User: What surface does this nanobody cover on lysyl-tRNA ligase from Halobacteria?

Target, possibly a single domain: MTDLPDAEFDDDTGRALDELADVVEAGHGGEAIQSEIFETAREHDLDPGDLFTAGYRLFFDTDQGPKLGPFLAELDREFVVRRLRREG

Starting nanobody: QVQLQQSGGGLVQAGGSLRLSCAASGRTSSIKVVGWFRQAPGKEREFVGGIRWSDGSTTYADSVRGRFTISRDDAKATVYLQMNSLKPEDTAVYYCATSPRDYLGHLEGAYDIWGQGTQVTVSS

Predicted complex (target, then binder):
């Protein structure tokens, strides 16, 4: 937990991750989080794959992984929010 | 919701051809993309290629480009994977997957519904 990988993202990806954090903080379920990944990417003119990859780097230190929404919903909410905002 | 039923597959000699089918049922109007993946024993599942429903555009992994062709039958809500010039390394369980969202690529976690899998074995 405390040794999670450092990751840097461009401004568009960073803002998208911050928006995703807001969805998680609001207590939405895993399917809502999954849908928000696509919606947020569309709003920022990002390929949804870039946002998925960002999430996989933040939580797995990999470029591939499971359905991210349901996975995040199973973790501690405060931890997920802080991680998505790159605050620890 | 959406269900995917796969058919086709089997044993074929190297150089041969097979056609796999992925038939969708249920809320098929929600389908935006269909992707094909494969998993060889002891290996990670990998993207093979896929098709975007809106315009029929396709994409393929480098390892199968020029040998595999993906097509669709809108009326039957079915996608086909035509595999030609098969090699022993194409041996795997093949899966189709679909998403109601416009993403067609290698990220497995972006797809919602998966078919049951179809074994393809290519003998030398």
């Amino acid at each position: 937990m405390t040794d999670l990988p450092d990751a840097e993202f461009d401004d568009d990806t960073g803002r998208a991750l911050d928006e995703l954090a807001d969805v998680v903080e609001a207590g939405h379920g895993g399917e809502a989080i999954q849908s928000e990944i696509f919606e947020t990417a569309r709003e920022h003119d990002l390929d949804p794959g870039d946002l998925f990859t960002a999430g996989y780097r933040l939580f797995f230190d990999t470029d591939q992984g499971p359905k991210l929404g349901p996975f995040l919903a199973e973790l501690d909410r405060e931890f997920v929010v802080r991680r998505l905002r790159r605050e620890g | 919701q959406v269900q995917l039923q796969q058919s086709g597959g089997g044993l074929v000699q190297a150089g041969g051809s097979l056609r796999l089918s992925c038939a969708a049922s249920g809320r098929t109007s929600s389908i935006k993309v269909v992707g094909w993946f494969r998993q060889a024993p002891g290996k990670e599942r990998e993207f093979v290629g896929g098709i975007r429903w809106s315009d029929g555009s396709t994409t393929y992994a480098d390892s199968v480009r020029g040998r595999f062709t993906i097509s669709r039958d809108d009326a039957k809500a079915t996608v086909y994977l035509q595999m030609n010039s098969l090699k022993p390394e194409d041996t795997a369980v093949y899966y189709c997957a679909t998403s109601p969202r416009d993403y067609l690529g290698h990220l497995e976690g972006a797809y919602d519904i998966w078919g049951q899998g179809t074994q393809v074995t290519v003998s030398s």

Expert: Its CDR3 loop covers a helical face bearing the target's aromatic F38, F52 and Y56, plus the neighbouring loop around Q64. All structures and effects here come from comparing computed models, not from measurements.

User: What do the binder mutations A110->M and D112->S do?

Expert: A110 rests on the target's F52, while D112 lies near its like-charged E31. Computed binding falls sharply, and the mutant has no reliable placement. Methionine may fit poorly, but either mutation could be responsible.

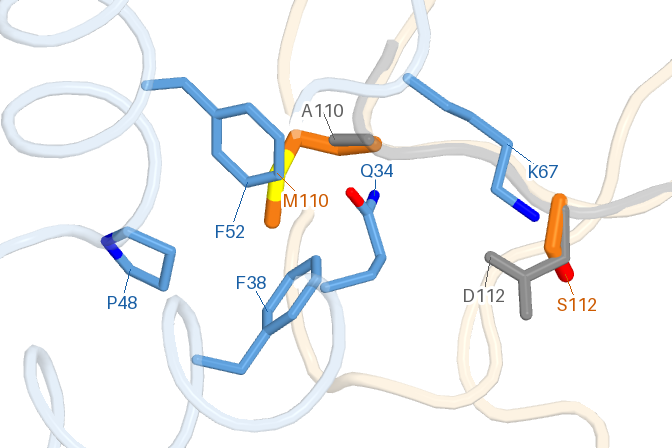
A110->M and D112->S overlaid on the earlier pose near target F38, F52 and K67, with old side chains gray, new ones orange and target residues blue. Throughout, dashed lines are the polar contacts of just the one model drawn; the discussion ignores those that don't recur across predictions.

User: And E108->D with Y111->F?

Expert: E108 hydrogen-bonds through its backbone to target Q64, and Y111 grazes target K67. This mutant is predicted to bind more weakly. Its pose is uncertain, so contacts cannot explain why.

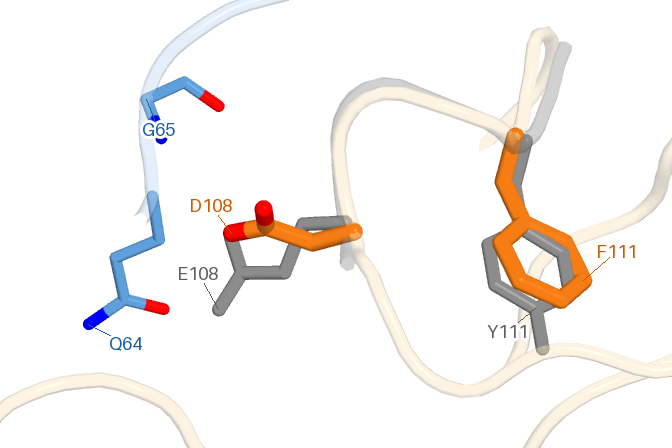
E108->D and Y111->F, with target Q64 and G65.

User: What about Y103->Q with D112->Y?

Expert: Y103 lies against target G49, and D112 near target E31. Computed binding drops steeply, leaving no dependable pose. Losing the ring that covers G49 may contribute.

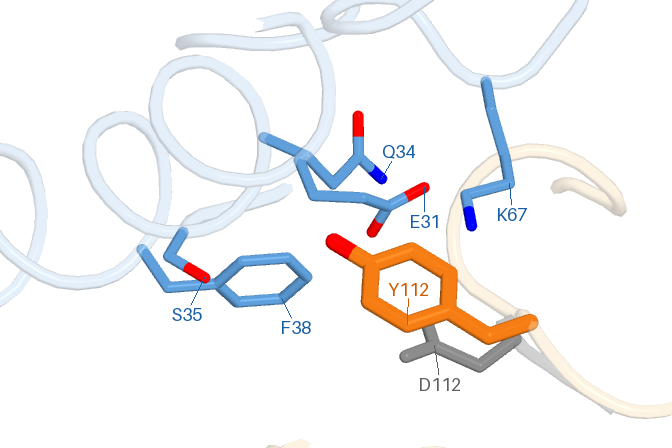
D112->Y overlaid on the earlier pose, near target E31, Q34 and K67.

User: What does E108->Y do alone?

Expert: The glutamate's contact is its backbone hydrogen bond to target Q64. Computed binding goes up, making this the best design so far. Tyrosine keeps that bond and also lies against the target's Q64 and G65, probably because a flat ring suits the exposed backbone around glycine.

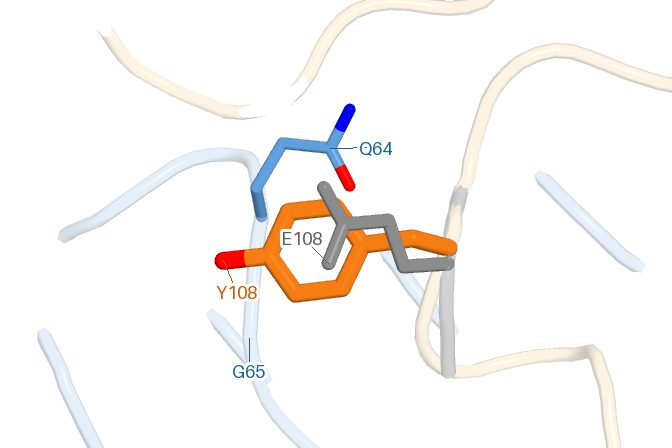
E108->Y beside target Q64 and G65.

User: Building on that, what about L107->Q and G109->Q?

Expert: L107 now touches target G49 and Q64, and the backbone of G109 bonds to target Q34. Much weaker binding is predicted, with no settled pose. Position 109 may lack room for a side chain, though its effect is not isolated.

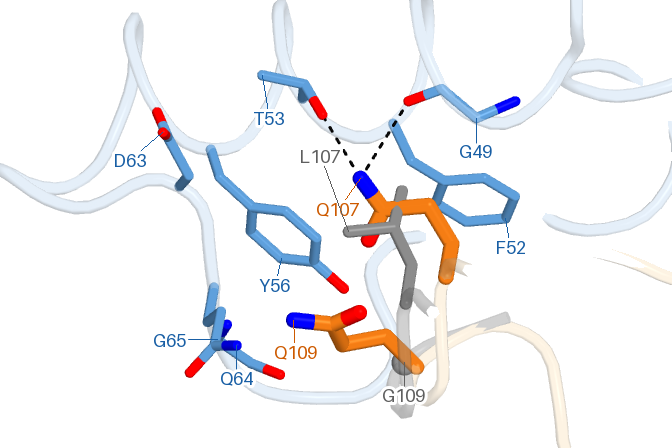
L107->Q and G109->Q near target F52, Y56 and Q64.

User: And R101->D with L107->H?

Expert: R101 hydrogen-bonds to target S35 and leans on S35 and F38, while L107 meets target G49 and Q64. The mutant is predicted to bind more tightly, so both mutations carry forward. D101 still touches F38, and both it and binder D102 form salt bridges with target R42. H107 nestles against the target's G49, F52 and Y56, hydrogen-bonding to T53 and the D63 backbone. Binder A110 also gains contact with F38. Charge pairing plausibly helps, but neither mutation can take sole credit.

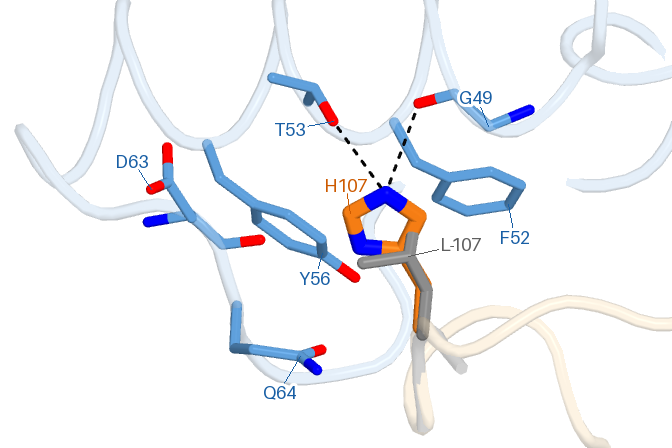
L107->H among target F52, T53, Y56 and D63.

User: How do Y103->F and Y108->P fare?

Expert: Y103 sits against target F38, P48 and G49, while Y108 covers target Q64 and G65. Computed binding goes far down, and the placement becomes unclear. Proline lacks both an aromatic ring and a backbone NH, so it may disrupt the Q64 contact; the lost hydroxyl at 103 could matter too.

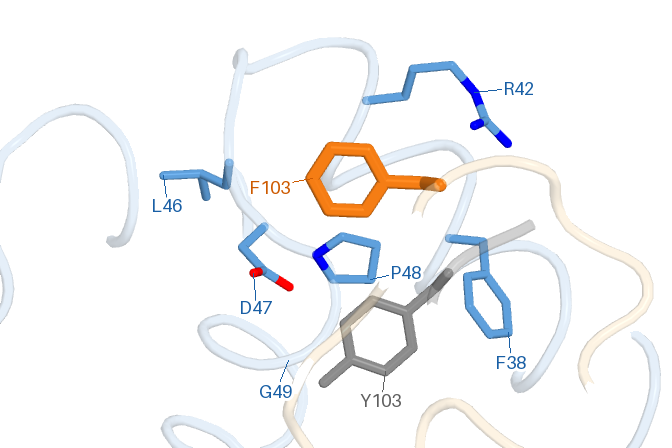
Y103->F near target F38, D47, P48 and G49.

User: What about D101->G with Y103->D?

Expert: D101 pairs with target R42, and both old residues touch target F38. Predicted binding is far weaker, without a trustworthy pose. Removing a salt bridge and an aromatic contact together is a likely cause.

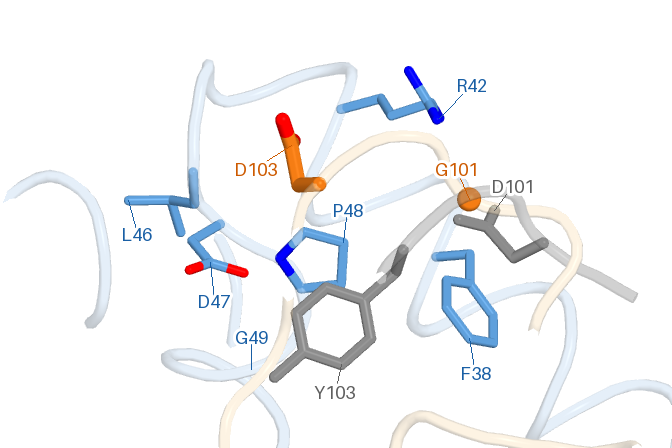
D101->G and Y103->D near target F38, R42 and D47.

User: And Y103->R with D112->L?

Expert: Y103 covers target F38, P48 and G49, and D112 now rests against target K67. Computed binding plunges, and no clear pose emerges. Arginine may be unwelcome near the target's positive R42, although leucine could share the blame.

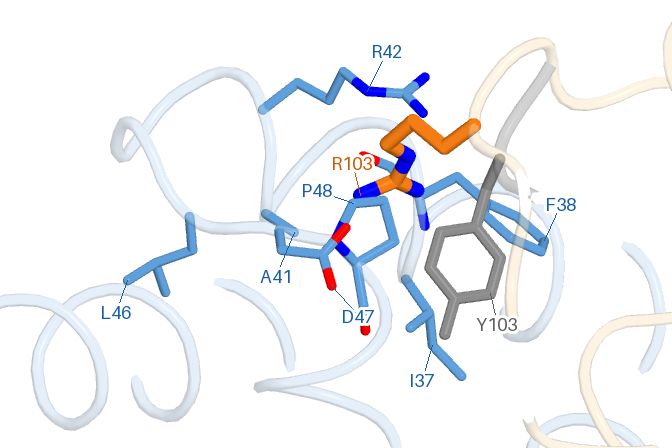
Y103->R overlaid on the earlier pose, near target F38, R42 and P48.

User: What happens with D101->L and G109->W?

Expert: D101 bridges to target R42, and G109 bonds through its backbone to target Q34. The mutant is predicted to bind much more weakly and cannot be placed reliably. Leucine cannot pair with a charge, and tryptophan may crowd the interface.

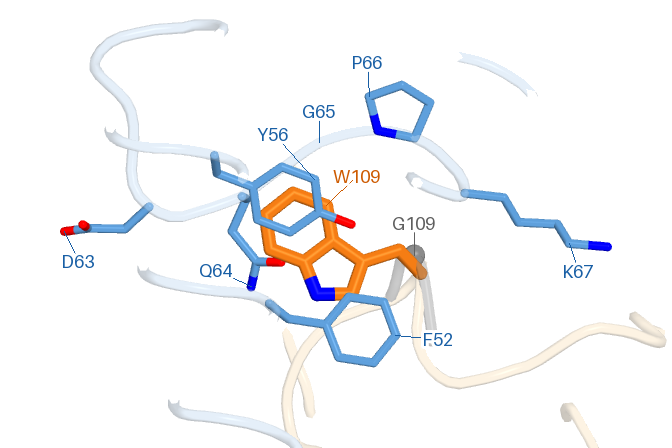
G109->W overlaid on the earlier pose, near target F52, Y56 and P66.

User: What about Y108->L by itself?

Expert: The tyrosine lies along target Q64 and G65. Computed binding goes down sharply. Leucine keeps the backbone bond to Q64 but loses the packing, suggesting that hydrophobicity alone cannot replace the ring. Elsewhere, binder D102 loses its bridge to target R42, while Y103 gains a hydrogen bond to the target's G49 backbone.

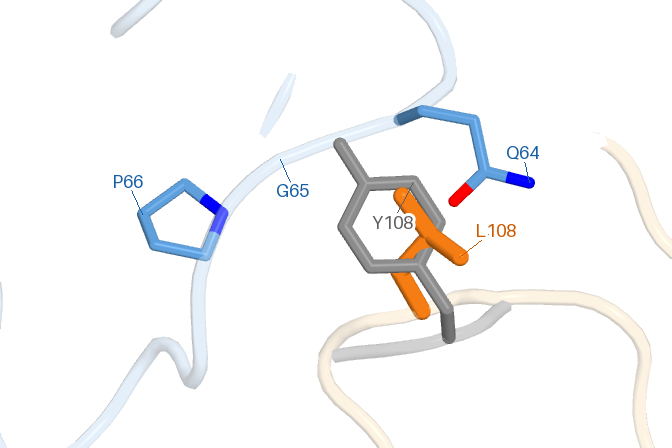
Y108->L beside target Q64, G65 and P66.

User: And Y108->E?

Expert: This swaps the ring on target Q64 and G65 for the original glutamate. Far weaker binding is predicted. Again the backbone bond survives while the packing and the D102 bridge disappear. Binder Y103 gains hydrogen bonds to target D47 and the G49 backbone, apparently too little to make up for the ring.

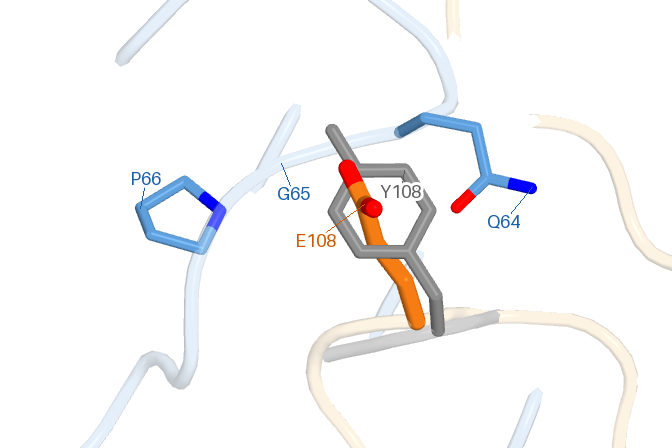
Y108->E beside target Q64, G65 and P66.

User: How about Y103->R with H107->Q?

Expert: Y103 contacts target F38, P48 and G49; H107 contacts target G49, F52, T53, Y56 and D63. Computed binding falls a long way. Glutamine reproduces the histidine's contacts. R103, however, leaves F38 and G49, bonds to the target's L46 backbone and presses against P48 and R42. Charge repulsion and lost aromatic packing at 103 therefore seem the likelier causes.

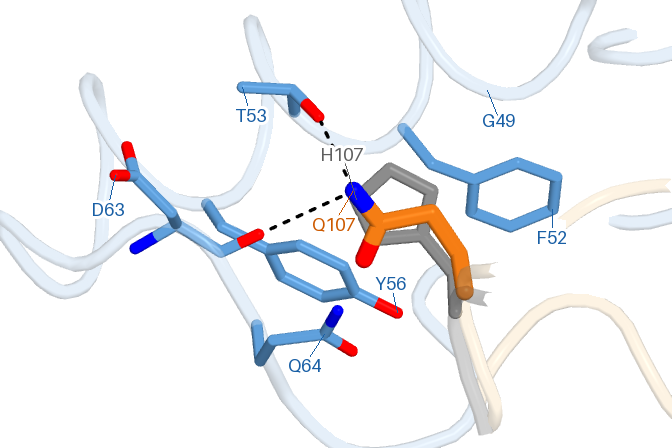
H107->Q among target F52, T53, Y56 and D63.

User: And D101->Y with Y111->T?

Expert: D101 meets target F38 and R42, while Y111 only brushes target K67. Predicted binding weakens greatly, with the pose left in doubt. Giving up the salt bridge may be part of the reason.

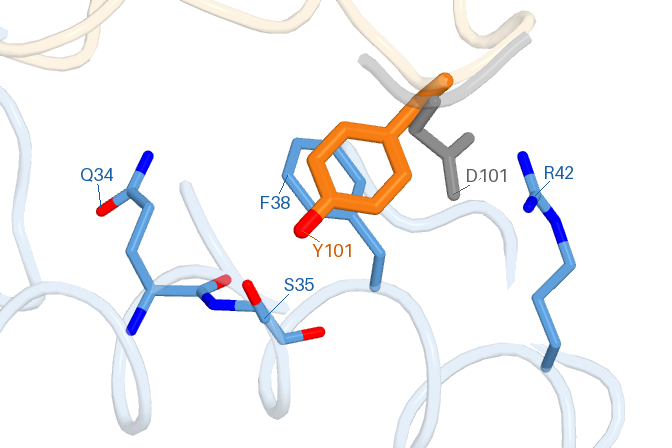
D101->Y overlaid on the earlier pose, near target S35, F38 and R42.

User: What do H107->L and A110->L do?

Expert: H107 bonds to target T53 and D63 amid G49, F52 and Y56, and A110 touches target F38 and F52. Computed binding rises greatly, and this becomes the best design so far. L107 contacts G49 and Q64, while L110 meets the same two phenylalanines as alanine did. Binder Y103 gains hydrogen bonds to target D47 and the G49 backbone, whereas binder D102 loses its R42 bridge and H106 its backbone bond to Q64. The larger side chain at 110 may fill the aromatic patch better, though the two mutations are not separated.

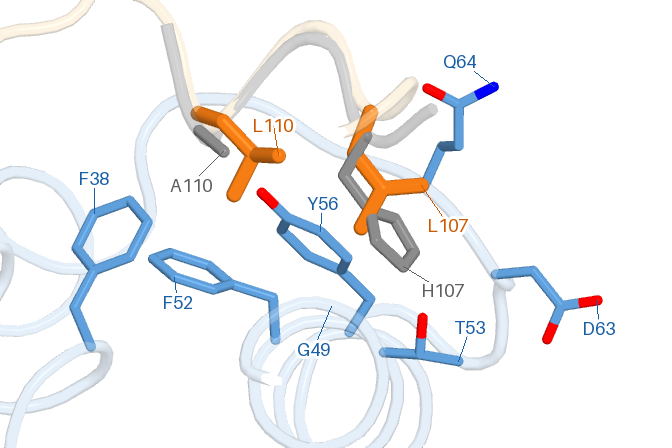
H107->L and A110->L near target F38, G49, F52 and Q64.

User: And Y111->V?

Expert: Y111 makes only glancing contact with target K67. Computed binding goes down. Valine skims K67 too, so the contacts offer no explanation.

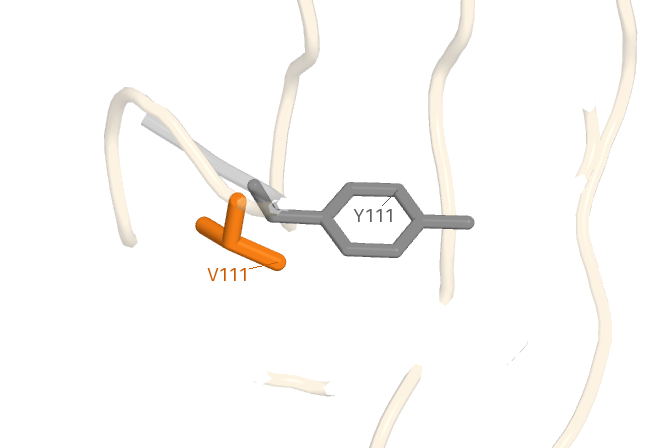
Y111->V, with no target residue close enough to draw.

User: Which design is best overall?

Expert: The one carrying R101->D, E108->Y and A110->L, with position 107 back to leucine. It is predicted to bind far more tightly than the start, through a confidently modelled interface.

Its sequence: QVQLQQSGGGLVQAGGSLRLSCAASGRTSSIKVVGWFRQAPGKEREFVGGIRWSDGSTTYADSVRGRFTISRDDAKATVYLQMNSLKPEDTAVYYCATSPDDYLGHLYGLYDIWGQGTQVTVSS

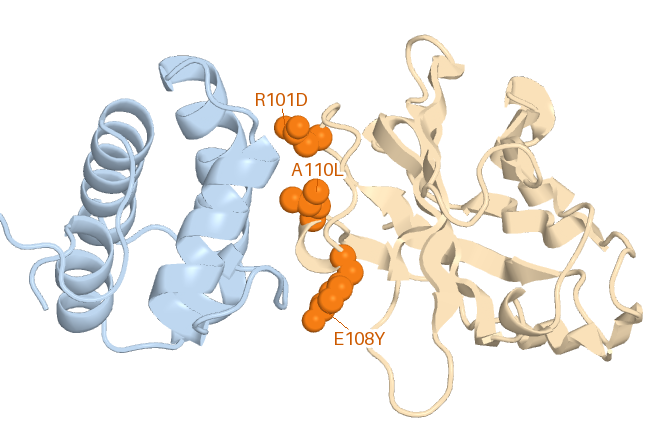
The final complex, with the target pale blue, the binder pale orange and side chains that differ from the start as orange spheres.

User: So what does this target want from a binder?

Expert: The predictions favor a CDR3 that combines hydrophobic packing with complementary charges. The clearest preference is tyrosine at 108, lying along target Q64 and G65. Paired mutations, which are less conclusive, point to leucine at 110 against target F38 and F52, aspartate at 101 facing target R42, and tyrosine at 103 over target F38 and D47 through G49. Binder L107 touches target G49 and Q64, G109 offers its backbone to target Q34, and D112 pairs with target K67 despite nearby E31.

The predictions disfavor leucine or glutamate at 108 and valine at 111. More tentatively, they argue against replacing Y103, especially with a positive charge beside target R42, removing the acid at 101, or adding bulk at 109.